User: How can a nanobody grip a surface of helices and loops where greasy side chains lie among charged and polar ones? The target is a Bacilli protein annotated as serine hydroxymethyltransferase.

Target: MIVRERENEFVLIEQDHHARASGDMMAYWRDSLFLGKEWRHSVNYAISQHDCGWKPFDKAPFWNDKKRAPHTFMDFPLSSKLVLYKQGIDQVEERDRYAALLCSVHFSSFLTHEAAEEAKKFVAQEKQRQERLMDSLEILNQSFLPFHYGLLQLGDNLSLYICLNEPGTTKEKEHPFFRNGIPLSPALNEIKKEKIQLYWRDNQTIVLDTFPFKEELTVSIKQKTVSKESIAAKGFLESYQKAGFQHMTVRLTTQNN

Starting nanobody: QVQLQESGGGLVQAGGSLRLSCAASGRGFSLYSMGWFRQAPGKEREFVAAISSLIGRTYDADSVKGRFAISRDNAKNTVYLQMNSLKPEDTAVYYCAAALLTDKVTSPENYDYWGQGTQVTVSS

In silico complex, binder last:
């Protein structure tokens, strides 16, 4: 769950809805800049579905008693994360093996330096999956795979920029991850920049200094708002399940309007 | 699975040059991050240079920066270590290593496949 805290309420975004927004944005990547076009469908699927393992957990989200807030994707228990990561990659693999390779690399990269034995076991199991998928796909030379992974990283980070910041926030108040812009993978070398600089022009508009999309686009992300008063009266789970989904809509545009 | 074999080691005078080669067998060589490590007698294995398959970046240890260069030829399934301005302290067994799709390339524990090593001896 992605969580923004306000004075009297929480704004809650399910990981699956954030990932779908990532896919919706990255589907606009300019055709002339897309390497390995035969994989474009698989890459878009990987980006859109990379957090699908979160679905059952975010539909019945957990309260963090110590923080007096919902559990976030950052503080969620490691043992439960490892289960949902594997289940999500398994679901992606049933549909698209190349997409599962990208998702497997994505999640295993988060845990490569993790000291916990269960995390080391997960990384080892995902390396075995990656070898099996390479063999079954007959991938012998994948000079464009770093580019595809770079797109996944960028789509994830762009969606997190939208979700973790209050709409219309100032650069000084942005989430610390994004204060210096969004890093670009070196594999996205046709962009010829190390970072995208971006900011909220208003509560519905984000300006990017580099625009790799074929046109200006609107992103729509489902969210719930749950009052702290309702949580105190009914508990968190009931308050979340009774709340309706609303759409947060944001326009991505070029620098200078 | 990948199998690795180093070659090009030997005896060289200080200030000289060598090029190490690491031939890889197996499928999907271009998907492996490749690293060079070295071990002098009585010392721990240390990082020398690497190239990440995941992000396409090269890495060099500070002790060899500007003197050694890693490169790869995916058509030949080979990674190279060009060693210039060699010093007696570069004397070690040099190991080639491989890890699937990683940007965590400077620590030996992140590598799954290792060559048998090739001796480099730099005389004064």
């Amino acid at each position: 769950m992605i969580v923004r805290e306000r004075e009297n309420e929480f704004v809650l975004i399910e990981q699956d809805h954030h990932a779908r927004a990532s896919g919706d944005m990255m589907a606009y990547w300019r055709d002339s800049l897309f390497l390995g076009k035969e994989w474009r469908h698989s890459v878009n699927y990987a980006i859109s579905q990379h957090d699908c393992g979160w679905k059952p957990f975010d539909k019945a989200p957990f309260w963090n008693d110590k923080k007096r807030a919902p559990h976030t994707f950052m503080d969620f228990p490691l043992s439960s994360k490892l289960v949902l990561y594997k289940q999500g990659i398994d679901q992606v693999e049933e549909r698209d093996r190349y997409a599962a390779l990208l998702c497997s690399v994505h999640f295993s990269s988060f845990l490569t330096h993790e000291a916990a034995e269960e995390a080391k076991k997960f990384v080892a199991q995902e390396k075995q999956r990656q070898e099996r998928l390479m063999d079954s796909l007959e991938i012998l030379n994948q000079s464009f795979l770093p580019f595809h992974y770079g797109l996944l990283q960028l789509g994830d980070n762009l969606s997190l920029y939208i979700c973790l910041n209050e709409p219309g926030t100032t650069k000084e108040k942005e989430h610390p991850f994004f204060r210096n812009g969004i890093p670009l993978s070196p594999a996205l070398n046709e962009i010829k920049k190390e970072k995208i600089q971006l900011y909220w022009r208003d509560n519905q508009t984000i300006v990017l200094d580099t625009f790799p999309f074929k046109e200006e686009l609107t992103v729509s992300i489902k969210q719930k708002t749950v009052s702290k008063e309702s949580i105190a009266a009914k508990g968190f789970l009931e308050s979340y399940q009774k709340a309706g989904f609303q759409h947060m809509t944001v326009r991505l545009t070029t620098q200078n309007n | 699975q990948v199998q690795l074999q180093e070659s090009g080691g030997g005896l060289v005078q200080a200030g000289g040059s060598l090029r190490l080669s690491c031939a890889a067998s197996g499928r999907g060589f271009s998907l492996y991050s490749m690293g060079w490590f070295r071990q002098a007698p009585g010392k721990e294995r240390e990082f020398v240079a690497a190239i990440s398959s995941l992000i396409g970046r090269t890495y060099d240890a500070d002790s060899v920066k500007g003197r050694f260069a890693i490169s790869r030829d995916n058509a030949k399934n080979t990674v190279y270590l060009q060693m210039n301005s060699l010093k007696p302290e570069d004397t070690a067994v040099y190991y080639c290593a491989a890890a699937l799709l990683t940007d965590k390339v400077t620590s030996p524990e992140n590598y799954d496949y290792w060559g048998q090593g090739t001796q480099v001896t730099v005389s004064s």

Model: It has to cover nonpolar surface without stranding polar groups away from water. All structures and outcomes here come from computation, with no affinity measured. Numbering runs sequentially along each chain, not by an antibody scheme.

User: The first round makes two swaps in the binder's CDR1, Arg27→Tyr and Phe29→Gln. What happens?

Model: Arg27 grazes target Met134, Asp135, Glu138 and Leu140, while Phe29 has no lasting target contact. Computed binding goes down sharply, and no reliable pose emerges. Lost charge or a disturbed loop could be responsible. The starting nanobody remains the working design.

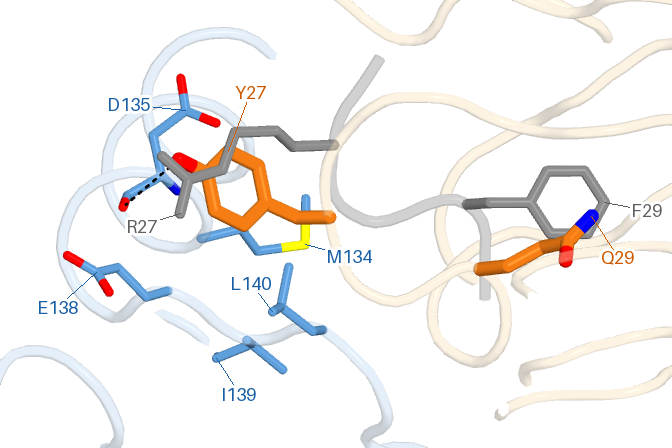
Arg27→Tyr and Phe29→Gln near target Met134, Asp135 and Glu138, with old side chains gray, new ones orange and target residues blue. Throughout, dashed lines are the polar contacts of just the one model drawn; some don't hold up in repeat predictions, and the text doesn't count them.

User: What about Leu54→Phe in CDR2 with Leu100→Asp in CDR3?

Model: Leu54 rests against target Val105 and Tyr149, and Leu100 against target Gln130 and Glu131. The predicted effect is strongly negative, leaving the binder's placement uncertain. Aspartate may repel Glu131, or the ring may crowd its neighbours. Neither is kept.

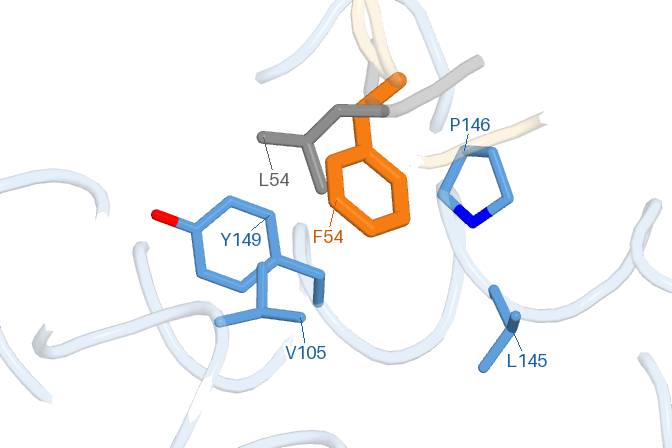
Leu54→Phe beside target Val105, Leu145, Pro146 and Tyr149.

User: And Tyr32→Lys in CDR1?

Model: Tyr32 lies against target Met134. Computed binding goes down, with no trustworthy pose to inspect. A charged lysine is plausibly a poorer partner for methionine than an aromatic ring, and tyrosine stays.

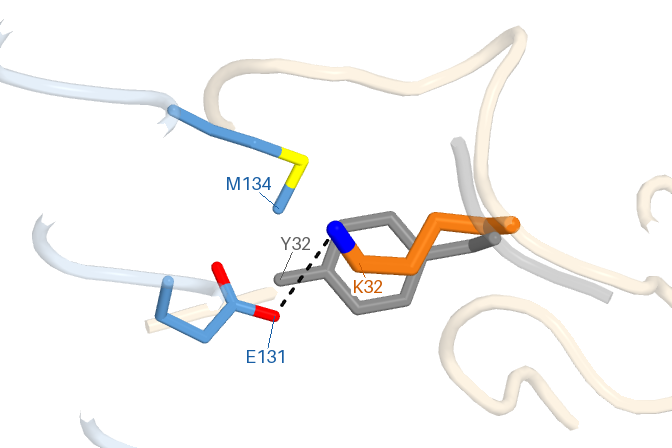
Tyr32→Lys with target Glu131 and Met134.

User: What do Gly28→Arg and Ser30→Arg do in that loop?

Model: Gly28 only brushes target Met134, as Ser30 does target Gln142. The predicted effect is strongly positive, and both enter the working design. Arg28 lies along Met134 and forms a salt bridge with target Asp135, while Arg30 skims target Asn141 and Ser143. Binder Asn110 gains a backbone hydrogen bond to target Lys127, though binder Tyr113 loses its bond to target Glu131. The salt bridge is a plausible cause, but neither swap is tested alone.

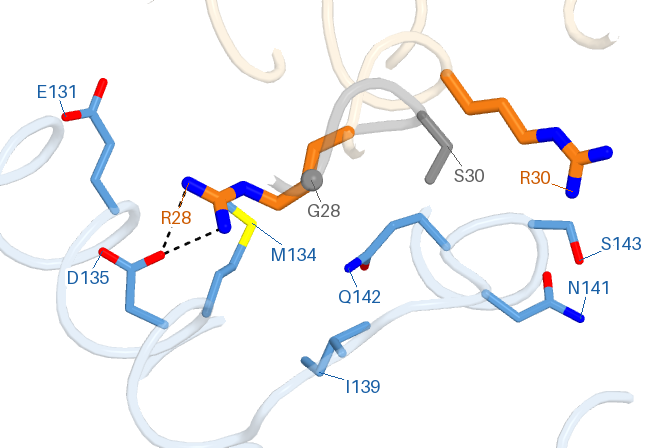
Gly28→Arg and Ser30→Arg among target Met134, Asp135, Asn141, Gln142 and Ser143.

User: How does Leu54→Gly fare with Leu101→Phe in CDR3?

Model: Both leucines touch target Val105; Leu54 also meets target Tyr149, and Leu101 target Leu145. Computed binding is about level, so the working design stands. Gly54 makes no stable contact, but Phe101 spans target Val105, Leu145, Pro146 and Tyr149. The larger ring may make up for the missing leucine.

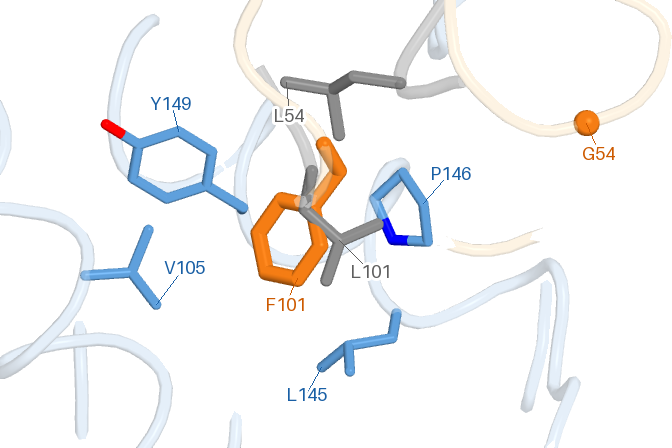
Leu101→Phe and Leu54→Gly by target Val105, Leu145 and Tyr149, with the old binder laid onto the new pose.

User: What comes of Leu31→Arg in CDR1?

Model: Leu31 now makes only glancing contact with target Met134, Gln142 and Leu145. The predicted effect is neutral, and the swap is dropped. Arg31 leans on Met134 and pairs with target Asp135, but binder Arg28 and Leu100 lose their packing against Met134. Contacts seem to be traded rather than added.

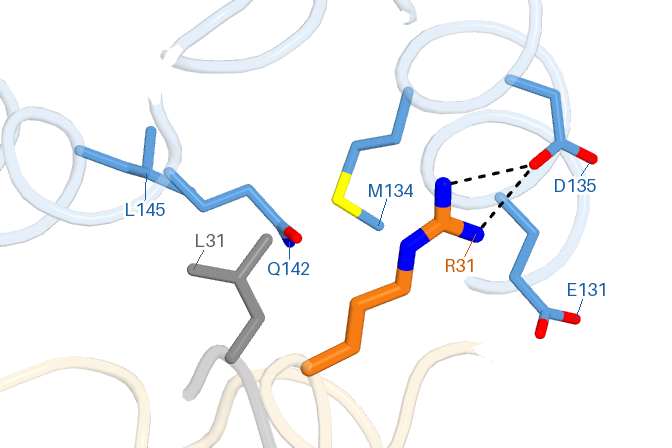
Leu31→Arg with target Met134, Asp135, Gln142 and Leu145.

User: Suppose Arg30→Tyr comes with Asp112→Trp in CDR3?

Model: Arg30 lightly touches target Asn141 and Ser143, and binder Asp112 has a salt bridge to target Lys127. Computed binding goes down steeply, so both are discarded. Tyr30 meets Asn141, bonding through its own backbone, and Trp112 rests on Lys127. The pose shifts, and binder Leu54 leaves target Val105 and Tyr149. Losing the salt bridge or the arginine could each contribute.

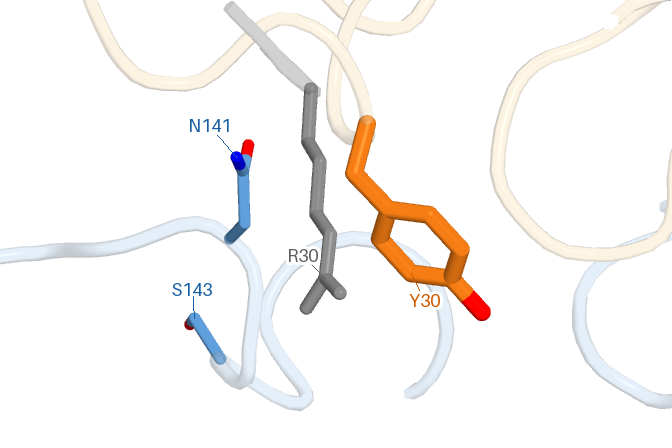
Arg30→Tyr beside target Asn141 and Ser143.

User: What about reversing a CDR3 charge with Lys104→Asp?

Model: Lys104 sits against target Thr112. Computed binding hardly moves, and lysine stays. Asp104 just reaches target Thr112 and His113, while binder Thr102 and Asn110 gain hydrogen bonds to target Lys127 and the Thr112 backbone, respectively. The positive charge appears dispensable here.

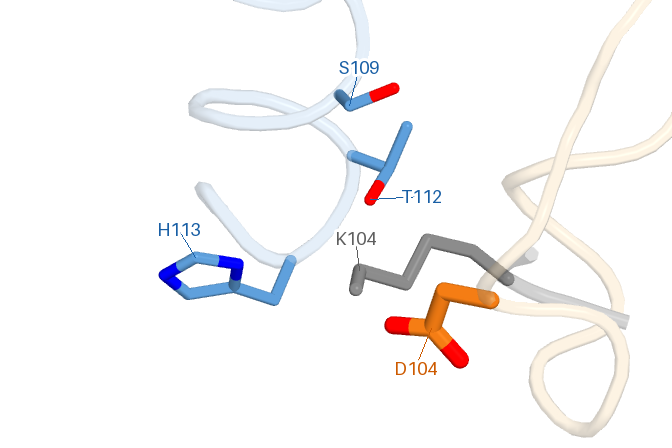
Lys104→Asp near target Ser109, Thr112 and His113.

User: And Lys104→Trp with Asn110→Glu, both in CDR3?

Model: Lys104 touches target Thr112, and Asn110 bonds through its backbone to target Lys127. This round has a large negative predicted effect and is not carried forward. Without a dependable pose, contacts cannot say whether the added bulk or the new charge matters more.

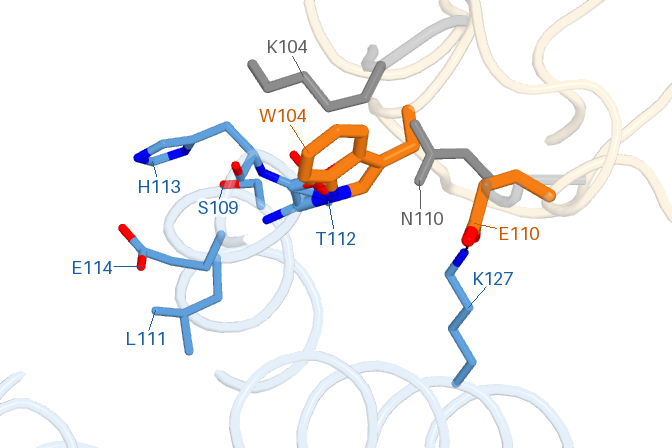
Lys104→Trp and Asn110→Glu around target Thr112, His113, Glu114 and Lys127.

User: How does Leu54→Ile turn out?

Model: Leu54 still contacts target Val105 and Tyr149. The predicted effect is negative, so leucine remains. Ile54 sits instead against target Pro146, Pro186 and Ala187, and CDR3 loses contacts with target Thr112 and Lys127. Leaving the original patch may be costly when nothing fills in, as Phe101 perhaps does in the glycine variant.

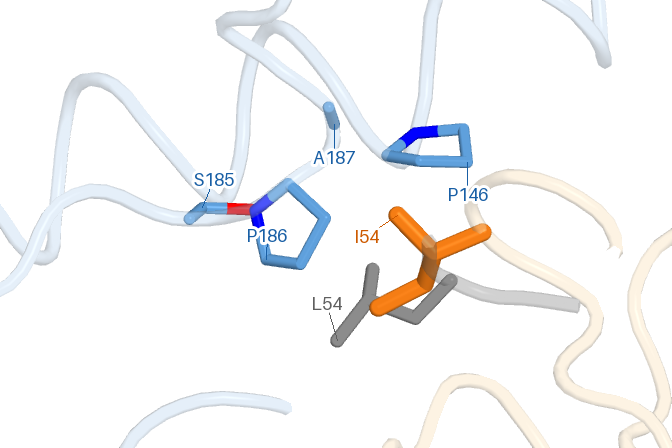
Leu54→Ile by target Pro146, Pro186 and Ala187, with the old binder laid onto the new pose.

User: What does Leu31→Phe do?

Model: Leu31 is only loosely in touch with target Met134, Gln142 and Leu145. Computed binding goes up, and Phe31 joins the working design. It nestles against all three, plus target Ile139, Leu140 and Asn141. A broad, flat ring probably fills this partly greasy hollow better than leucine or arginine.

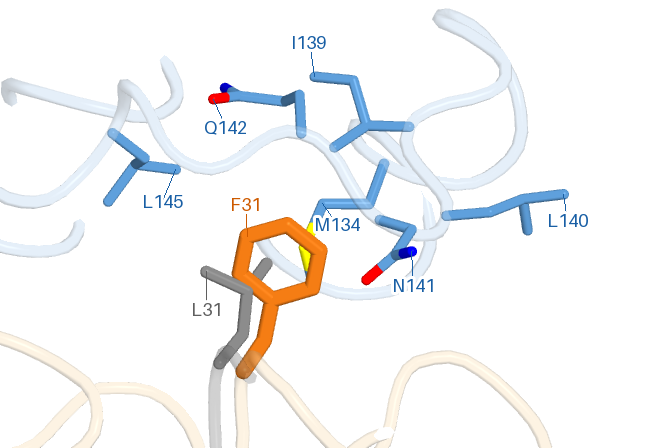
Leu31→Phe among target Met134, Ile139, Leu140, Asn141, Gln142 and Leu145.

User: And Arg30→Leu next door?

Model: Arg30 now hydrogen-bonds to target Asn141 and presses against both it and Ser143. The predicted effect is heavily negative, so arginine is retained. Leu30 touches target Asn141 and Gln142 without that bond, and binder Phe31 loses contact with target Leu140 and Asn141. This polar edge seems to suit a long hydrogen-bonding side chain, which may also help seat the ring.

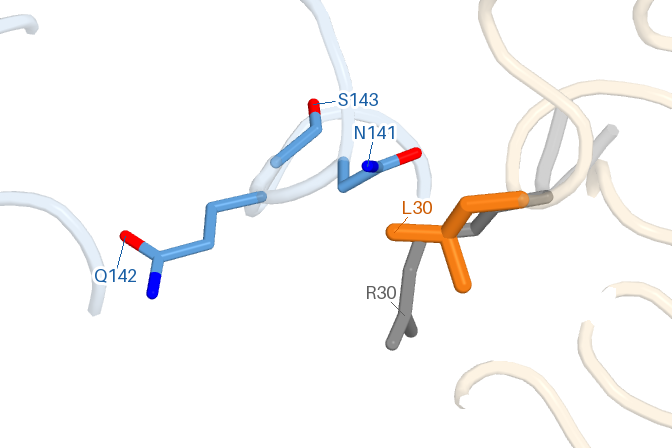
Arg30→Leu with target Asn141, Gln142 and Ser143.

User: What happens with Gly56→Leu in CDR2?

Model: Gly56 has no consistent contact with the target. The predicted effect is positive, and the working design takes the swap. Leu56 reaches target Pro146 and Ala187, although binder Ile55 slips off target Pro186. The likely benefit is covering nonpolar surface that glycine cannot reach.

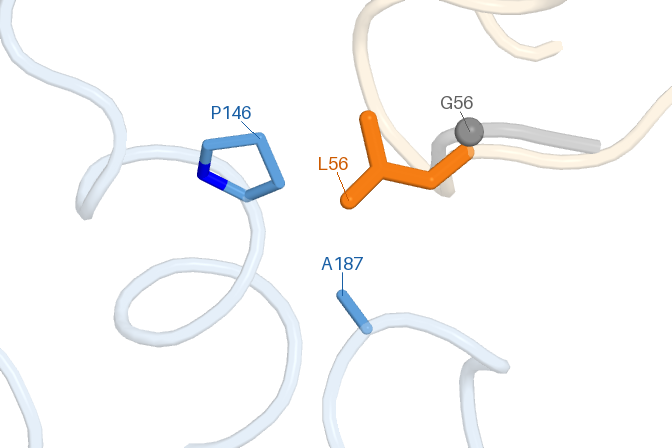
Gly56→Leu beside target Pro146 and Ala187.

User: How about Leu101→Phe together with Asn110→Glu?

Model: Leu101 lies against target Val105, Met134 and Leu145, and Asn110 against target Thr112. Computed binding goes down a long way, and neither is adopted. Phe101 keeps the same partners, and the Glu110 backbone bonds to target Lys127. In CDR1, however, Arg30 loses a hydrogen bond to target Asn141, and Phe31 parts from target Leu145. Glu110 is suspect because both variants containing it fare badly, but it is never isolated, and Phe101 might crowd this version of the interface.

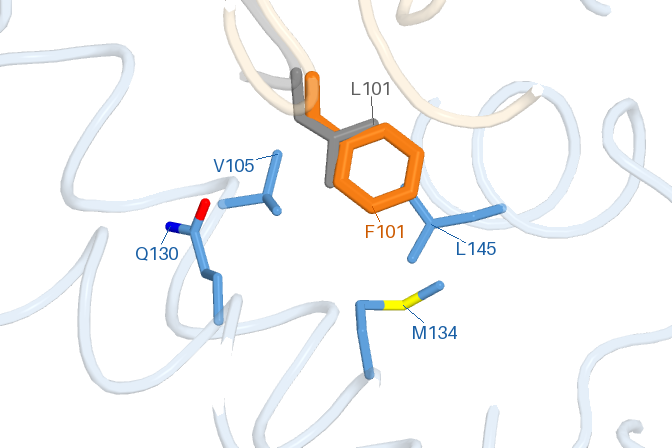
Leu101→Phe near target Val105, Gln130, Met134 and Leu145.

User: Which design comes out best, and what does this target want?

Model: The best carries Gly28→Arg, Ser30→Arg, Leu31→Phe and Gly56→Leu. Its interface is confidently modelled, with computed binding far above the start.

Final design: QVQLQESGGGLVQAGGSLRLSCAASGRRFRFYSMGWFRQAPGKEREFVAAISSLILRTYDADSVKGRFAISRDNAKNTVYLQMNSLKPEDTAVYYCAAALLTDKVTSPENYDYWGQGTQVTVSS

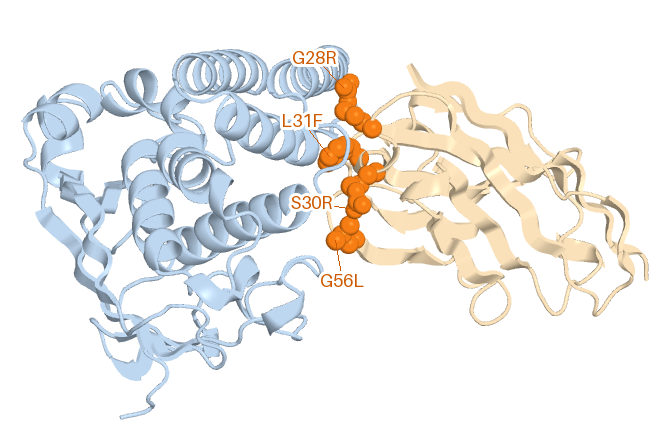
The whole final complex, with the target pale blue, the binder pale orange and side chains that differ from the start as orange spheres.

The predictions favor a nonpolar centre with matched polar edges. In CDR1, that means an aromatic Phe31 among target Met134, Ile139 and Leu145, with Arg27 and Arg28 paired to target Asp135. Arg30 supplies hydrogen bonding to target Asn141, and Tyr32 to target Glu131.

In CDR2, they favor nonpolar side chains: Leu54 on target Val105 and Tyr149, and Leu56 on target Pro146 and Ala187. In CDR3, Leu100 and Leu101 flank target Met134 and Asp112 pairs with target Lys127, though none of these is tested singly. Binder position 104 tolerates either charge.

The predictions disfavor leucine at binder position 30, lysine at 32 and isoleucine at 54. Acidic residues at 100 or 110, tryptophan at 104 or 112, tyrosine at 30, phenylalanine at 54 and replacing Arg27 and Phe29 also merit caution, though that evidence comes only from paired swaps.